# Shaping a nanobody against an Amnibacterium RNA methyltransferase

A surface that mixes small hydrophobic side chains with charged ones poses a double problem: a binder must cover the greasy parts closely without burying a charge or a backbone polar group unpaired. The site considered here, on an RNA methyltransferase from Amnibacterium (possibly a single domain of it), is such a surface: a helix rich in alanine, leucine and valine, bordered by strands and loops bearing arginines and acids. All structures are models, and every effect on binding is an estimate that no experiment has checked.

Target sequence: MADDPELAERVRALLRAVPDVVERRMFGSLGFLVGGVLRVGVGRHADHVMLARVPRSAEAAALVEPGVGRAIMRGRPVRGWLFLQDEAVASDDALARRVRLALDAEA

Starting nanobody: QVQLQESGGGLVQAGGSLRLSCAASGSTSSIEASGWYRQAPGKEREFVAAILSDGRADYADSVKGRFTISRDNAKNTVYLQMNSLKPEDTAVYYCAVSFESDIFGVYWGQGTQVTVSS

A model of the two together, with the target as the first chain:
């Protein structure tokens, strides 16, 4: 189980005022779905601690930030998704920005 | 080893233009994303612009409409065209590059000074 209850609580707090949030256990992670769409996943994996959607308009900026990478699933890059390392979500401000961008991303 | 060579900085009057270049060499992997940050004295380094390998670009609000980022894939070079320069654009500009082979790594240039006089 790749739980990160402290990071999950930080994300939960940022989503407190957002309607239609459902938390769903994913293999090794906790998914935060908004309106039935997965927006954020929290779980400590070998190379990341968070999975987040990103709008097309913010993807270029994200990929030149330290600790932020394009998500790779089953050996393939997945557009519109980021893997985030601890440093990229360490501050409350950085985490809040990532969560807001994930909420704004295209479905 | 990866090397980034920045050029094009200098002194310019307000309303003027400059074009920054950043050439990448020494990598065996394709560039994933590249961009520019800047840092003024006494301030934190801030994002300016970035461009993906497919040409999509993103800009800080403070430079939209005045700055244009572009790339030349054949030369592994990214450019920042800076028009309608203002004194608040004065900063050291840093090139930032990520490669497909190191998706979390960001490589930085040495910085080039841009000074805009009023």
């Amino acid at each position: 189980m790749a739980d990160d209850p402290e990071l999950a609580e930080r994300v939960r707090a940022l989503l407190r005022a957002v309607p239609d949030v459902v938390e769903r256990r994913m293999f090794g992670s906790l998914g935060f779905l908004v309106g039935g769409v997965l927006r954020v996943g929290v779980g400590r994996h070998a190379d990341h601690v968070m999975l987040a959607r990103v709008p097309r308009s913010a993807e270029a900026a994200a990929l030149v930030e330290p600790g932020v990478g394009r998500a790779i699933m089953r050996g393939r890059p997945v557009r519109g998704w980021l893997f985030l390392q601890d440093e990229a979500v360490a501050s409350d401000d950085a985490l809040a920005r990532r969560v807001r961008l994930a909420l704004d991303a295209e479905a | 080893q990866v090397q980034l060579q920045e050029s094009g900085g200098g002194l310019v009057q307000a309303g003027g233009s400059l074009r920054l270049s950043c050439a990448a060499s020494g990598s065996t992997s394709s560039i994933e994303a590249s961009g520019w940050y800047r840092q003024a004295p006494g301030k934190e380094r801030e994002f300016v612009a970035a461009i993906l390998s497919d040409g999509r670009a993103d800009y800080a609000d403070s430079v939209k409409g005045r700055f244009t980022i572009s790339r030349d894939n054949a030369k592994n070079t990214v450019y920042l065209q800076m028009n309608s320069l203002k004194p608040e654009d004065t900063a050291v500009y840093y090139c930032a590059v990520s490669f497909e082979s190191d998706i979390f790594g960001v490589y930085w240039g040495q910085g080039t000074q841009v000074t805009v006089s009023s």

Numbering is sequential along each chain rather than by an antibody scheme. Residues belong to the nanobody unless assigned to the target.

Initially, CDR2 and framework residues Tyr37 and Phe47 cover the target helix around Ala60, Ala61 and Val64. In CDR1, Glu32 pairs with target Arg70, while CDR3 reaches from the helix onto the adjoining strands. Each design mutates the running best, beginning with this sequence, and is compared with it.

## Ser34 to Asp, Ala50 to Val, Leu52 to Val and Phe104 to Tyr

Predicted binding is much weaker, and the starting sequence stays. Ala50 and Leu52 ordinarily cover target Ala60, and Phe104 lies across target Gly67 to Gly69 and Phe83. No reliable complex emerges, so crowding of the helix by Val50 is only one possible cause.

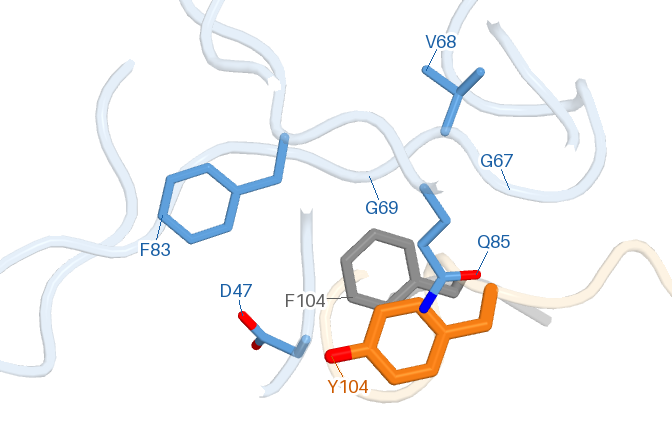
Phe104 to Tyr, overlaid on the earlier pose near target Gly67 to Gly69 and Phe83, with the old side chain gray, the new orange and the target blue. These views use one predicted model apiece and draw its polar contacts as dashes; only those that persist from model to model count as bonds in the text.

## Glu32 to Asp, Ala33 to Ser, Ile103 to Val and Phe104 to Gly

Computed binding goes up, and this becomes the running best. Asp32 keeps the salt bridge to target Arg70, while Ser33 adds a hydrogen bond, impossible for alanine's methyl, to the backbone of target Ala60.

In CDR3, Gly104 gives up the ring's broad contact but bonds backbone to backbone with target Gly67. Val103, replacing a loosely engaged isoleucine, settles against target Ile72 and Phe83, and its backbone bonds to target Gln85. Removing the ring may let the loop approach more closely, although no mutation is tested alone.

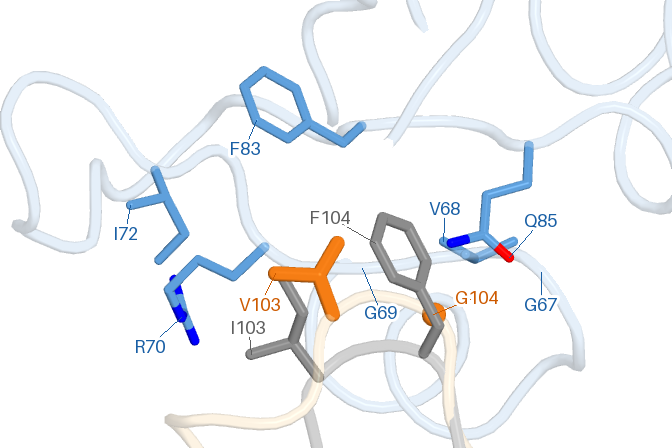
Phe104 to Gly and Ile103 to Val beside target Gly67, Ile72, Phe83 and Gln85.

## Asp32 to Gly, Ser34 to Asn, Arg56 to Ser and Gly104 to Gln

This design is a far poorer predicted binder and is discarded. Its placement is uncertain, but it removes the charges that pair Asp32 with target Arg70 and the nanobody's Arg56 with target Glu59.

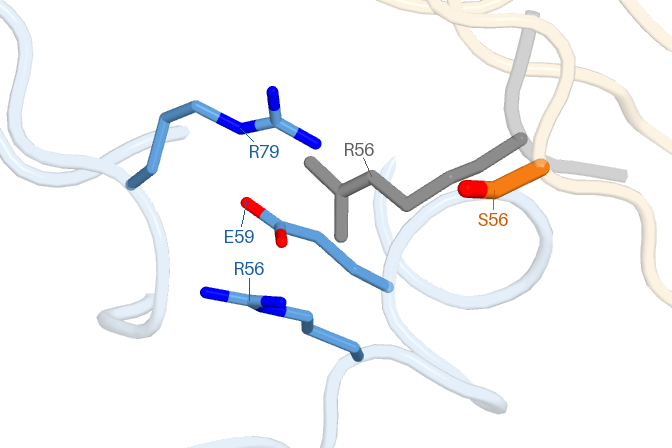
Arg56 to Ser near target Arg56, Glu59 and Arg79.

## Asp32 to Ser, Ser33 to Asn and Val106 to Phe

The modelled interaction gets much weaker, with no dependable arrangement, and the running best stands. Serine cannot reproduce the salt bridge to target Arg70, and phenylalanine may be too large for Val106's place against target Val64 and Glu65.

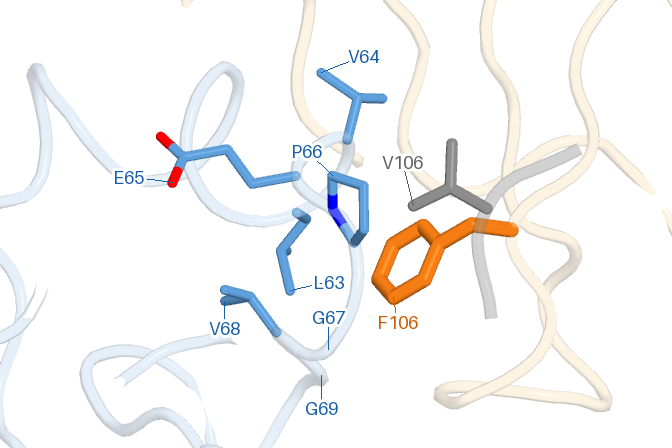
Val106 to Phe, overlaid on the earlier pose beside target Leu63 to Gly69.

## Arg56 to Ser, Ser98 to Thr, Val103 to Ile and Gly105 to Val

Together these mutations are predicted to be severely damaging, and none is kept. Ser98 normally bonds to the backbone of target Leu63, where threonine's extra methyl might interfere. Without a trustworthy complex, the cause remains open.

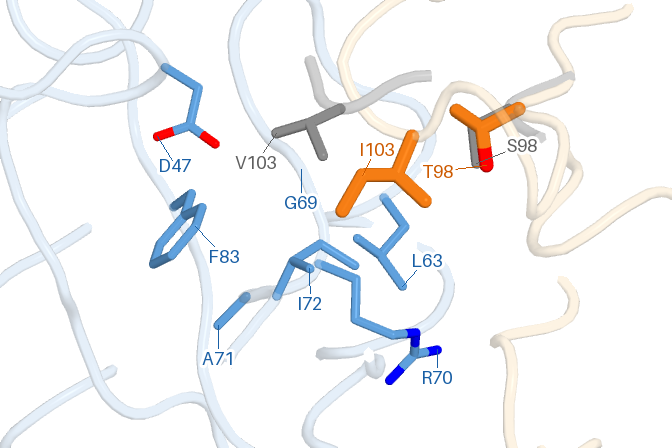
Val103 to Ile and Ser98 to Thr, overlaid on the earlier pose near target Leu63, Ile72 and Phe83.

## Arg56 to Ile, Ser101 to Arg and Val106 to Leu

Predicted binding is stronger, and all three mutations carry forward. The nanobody's Arg56 paired with target Glu59 but also lay near target Arg56 and Arg79. Isoleucine sacrifices that pairing and makes little contact, yet plausibly relieves repulsion; nearby Asp54 now forms a salt bridge with target Arg56.

In CDR3, Arg101 reaches a target loop that serine did not engage, bonding to the backbone of Gly75 and resting on Pro77. The longer Leu106 extends valine's contact to target Pro66. Any of these changes could contribute.

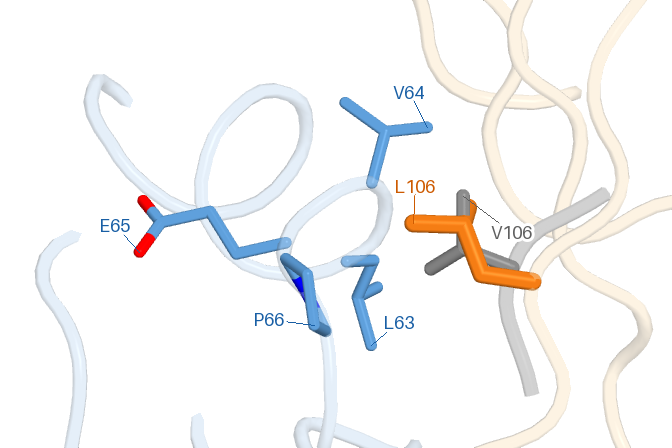
Val106 to Leu against target Val64, Glu65 and Pro66.

## Gly35 to His, Leu52 to Tyr, Ala96 to Met and Ser98 to Pro

Computed binding drops sharply, leaving the running best unchanged. The complex is poorly defined, perhaps because larger side chains replace Gly35 and Ala96, both close to target Val64. Proline also lacks the hydroxyl of Ser98.

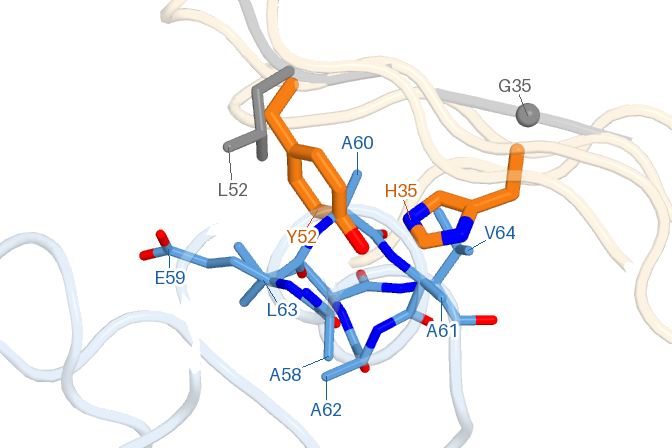
Leu52 to Tyr and Gly35 to His, overlaid on the earlier pose along target Ala58 to Val64.

## Ser33 to Asp, Asp54 to Glu and Gly104 to Asn

A much poorer predicted binder results, with no convincing placement, and it is set aside. Glu54 preserves the charge that pairs with target Arg56 and Arg79. Asp33, however, would put a carboxylate near target Ala60 and Leu63, where shedding its water could be costly.

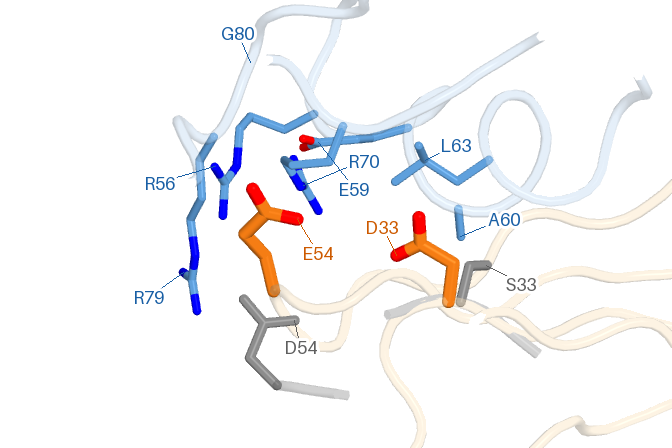
Ser33 to Asp and Asp54 to Glu, overlaid on the earlier pose near target Arg56, Ala60, Leu63 and Arg79.

## Ser98 to Met, Arg101 to Tyr and Leu106 to Asn

The modelled interaction weakens greatly, so the running best stays. The pose is unresolved, but the mutations replace residues that bond to the backbones of target Leu63 and Gly75, and bring a polar amide to the hydrophobic contact with target Val64 and Pro66.

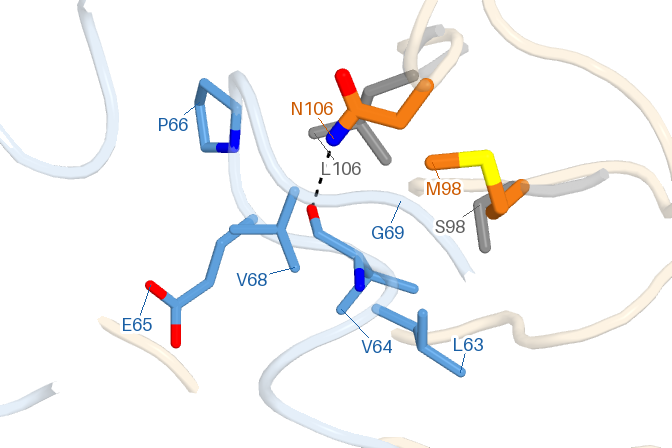
Leu106 to Asn and Ser98 to Met near target Leu63 to Pro66.

## Ile56 to Glu, Ser98 to Val, Arg101 to Ser and Leu106 to Tyr

This combination is predicted to be highly damaging and is dropped. Glu56 could in principle complement the target's arginines, but no credible complex forms to show it. Meanwhile, Val98 has no hydroxyl, and Ser101 is probably too short to reach target Gly75.

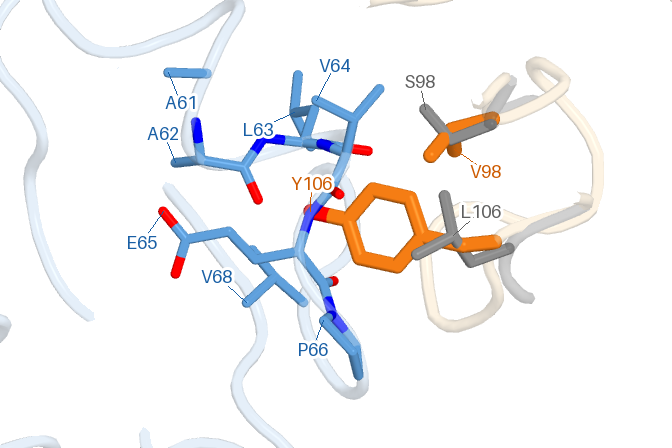
Leu106 to Tyr and Ser98 to Val, overlaid on the earlier pose near target Leu63 to Pro66.

## Asp32 to Ser, Ile56 to Phe, Gly104 to Leu and Leu106 to Ser

Predicted binding is far weaker, and nothing carries forward. Losing both the charge facing target Arg70 and the leucine covering target Val64 to Pro66 is a plausible explanation, although the model cannot settle on a binding geometry.

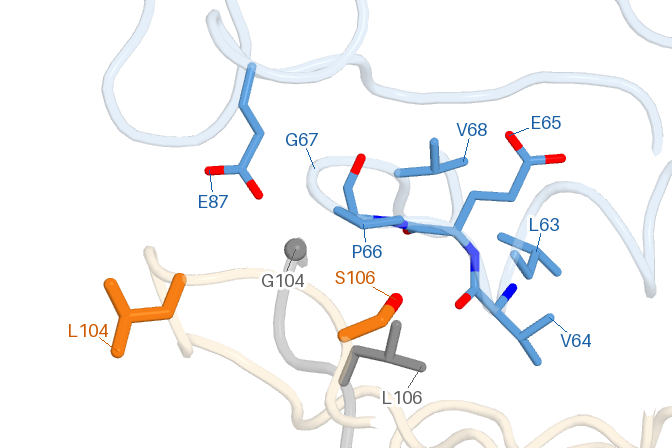
Leu106 to Ser and Gly104 to Leu near target Leu63 to Val68.

## Ser34 to Thr, Glu100 to Leu and Gly105 to Ile

The modelled interaction gets stronger, giving a new running best. Where Glu100 only grazed the target, leucine rests against target Pro77, a suitable nonpolar partner. Thr34 remains marginal to target Val64, and Ile105 has no persistent contact, so any contribution from them may be indirect. Phe47 gains contact with target Val64 as Ala96 loses it.

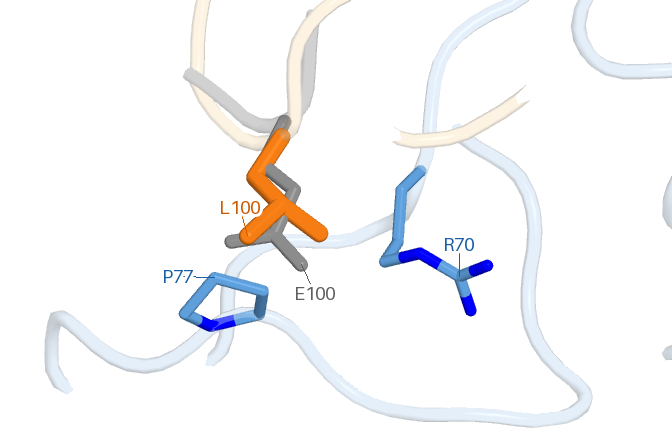
Glu100 to Leu beside target Arg70 and Pro77.

## Asp54 to Trp, Asp58 to Met and Gly104 to Gln

Computed binding goes down steeply, and the design is rejected. Tryptophan cannot keep Asp54's salt bridge to target Arg79, and Met58 alters a contact with target Ala61. With the complex unresolved, their effects cannot be separated from that of Gln104.

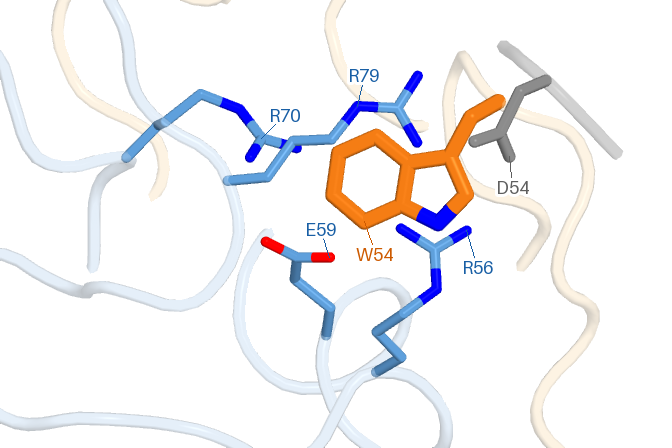
Asp54 to Trp, overlaid on the earlier pose near target Arg56, Glu59 and Arg79.

## Thr34 to Val, Ile51 to Val, Leu100 to Asp and Leu106 to His

This is a poorer predicted binder, and the running best holds. His106 gains a hydrogen bond to the backbone of target Glu65 but loses contact with target Pro66. Asp100 still meets target Pro77, now with a charged group, and both valines remain peripheral. Reduced hydrophobic cover of the prolines may outweigh the new bond.

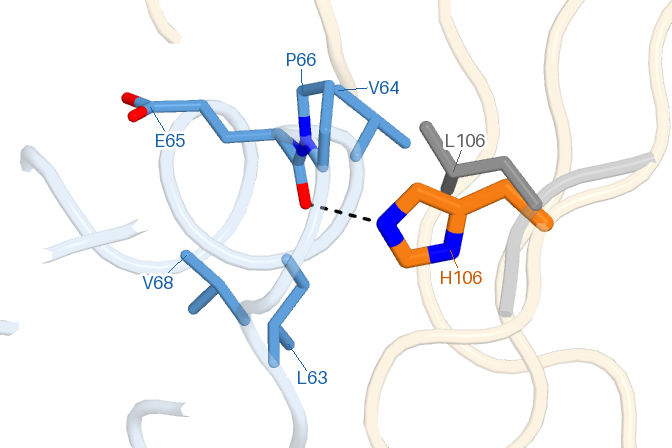
Leu106 to His beside target Val64, Glu65 and Pro66.

## Ser33 to Arg, Ile56 to Val and Asp58 to Thr

Predicted binding is much weaker, and the mutations are abandoned. Arg33 bonds to the backbones of target Leu63 and Val68 instead of Ala60, Val56 loses contact with target Arg56, and Thr58 moves from target Ala61 to Ala60 and Val64. The whole nanobody shifts, costing Tyr37, Phe47 and Ala50 contacts with the helix, which the new bonds apparently cannot repay.

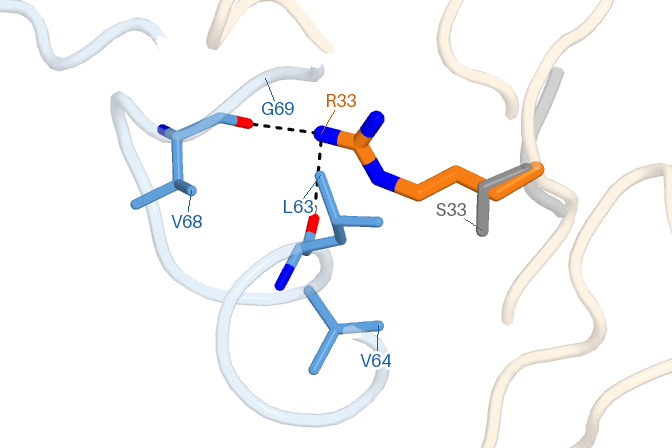
Ser33 to Arg near target Leu63 and Val68, with the old binder overlaid on the new pose.

## Ile56 to Ser, Ala57 to Thr and Val103 to Phe

The set is predicted to be very damaging and is not retained. Val103 sits against target Asp47 and Phe83, where a ring might disturb its backbone bond to target Gln85, but no reliable structure supports that inference.

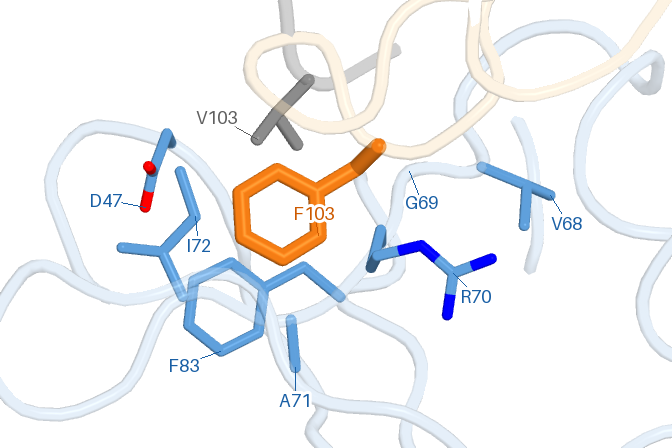
Val103 to Phe, overlaid on the earlier pose near target Asp47, Ile72 and Phe83.

## Ile56 to Ser, Val103 to Ile and Leu106 to Gly

Computed binding falls a long way, so the running best remains. Ile103 touches more of the target, including Gly67 to Gly69, but lacks the backbone bond to target Gln85. Gly106 leaves target Val64 to Pro66, Ser56 leaves target Arg56, and Phe47 and Leu52 each lose some helix contact. Broader contact at one position seems insufficient compensation.

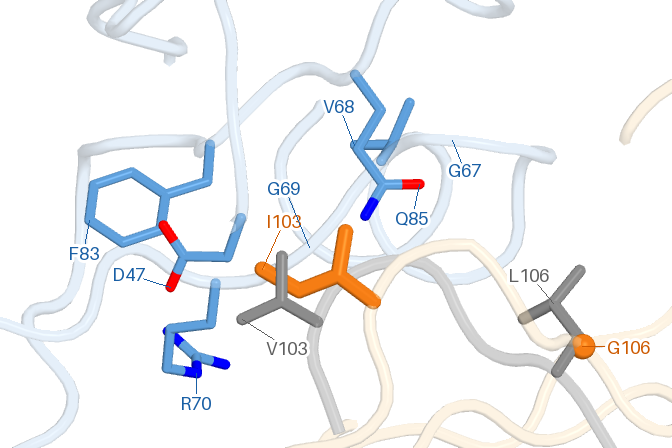
Val103 to Ile and Leu106 to Gly, shown with target Asp47, Gly67 to Arg70, Phe83 and Gln85.

## Ala50 to Ser, Asp54 to Lys, Ser98 to Arg and Leu100 to Tyr

The modelled interaction becomes far weaker, and the design is discarded. Although its position is undetermined, Lys54 would face target Arg79 with a like charge, and Arg98 would need much more room than serine beside target Leu63.

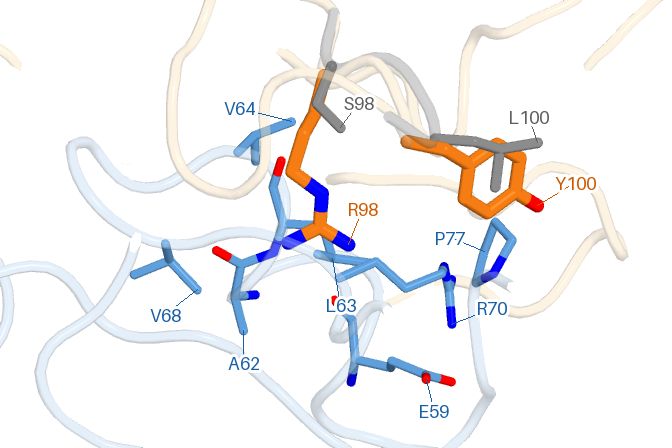
Leu100 to Tyr and Ser98 to Arg, overlaid on the earlier pose near target Leu63, Arg70 and Pro77.

## What the target asks of a binder

The best design overall is the one completed by Thr34, Leu100 and Ile105. Its predicted binding is far stronger than that of the starting nanobody, and its interface is modelled with confidence.

Final sequence: QVQLQESGGGLVQAGGSLRLSCAASGSTSSIDSTGWYRQAPGKEREFVAAILSDGIADYADSVKGRFTISRDNAKNTVYLQMNSLKPEDTAVYYCAVSFLRDVGILYWGQGTQVTVSS

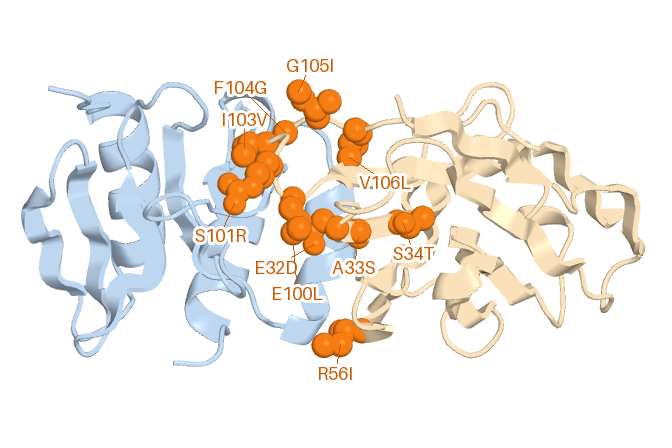
The final complex, with the target pale blue, the binder pale orange and side chains that differ from the start as orange spheres.

The predictions favor close, largely hydrophobic cover of the target helix by Tyr37, Phe47, Ala50 and Leu52, with Asp58 alongside. Small hydroxyl side chains at 33 and 98, together with Tyr37, bond to the helix backbone. At the edges, Asp32 and Asp54 complement target Arg70 and Arg79, and neutral Ile56 suits the neighborhood of target Arg56.

In CDR3, the models favor leucines at 100 and 106 against target Pro77 and Pro66, a long hydrogen-bond donor at 101, and compact Val103 and Gly104 beside the strands. They disfavor removing the acids, replacing Ser98, adding bulk against the helix, and making position 106 polar, aromatic or tiny. Because every design changes several residues, these preferences describe combinations rather than isolated effects.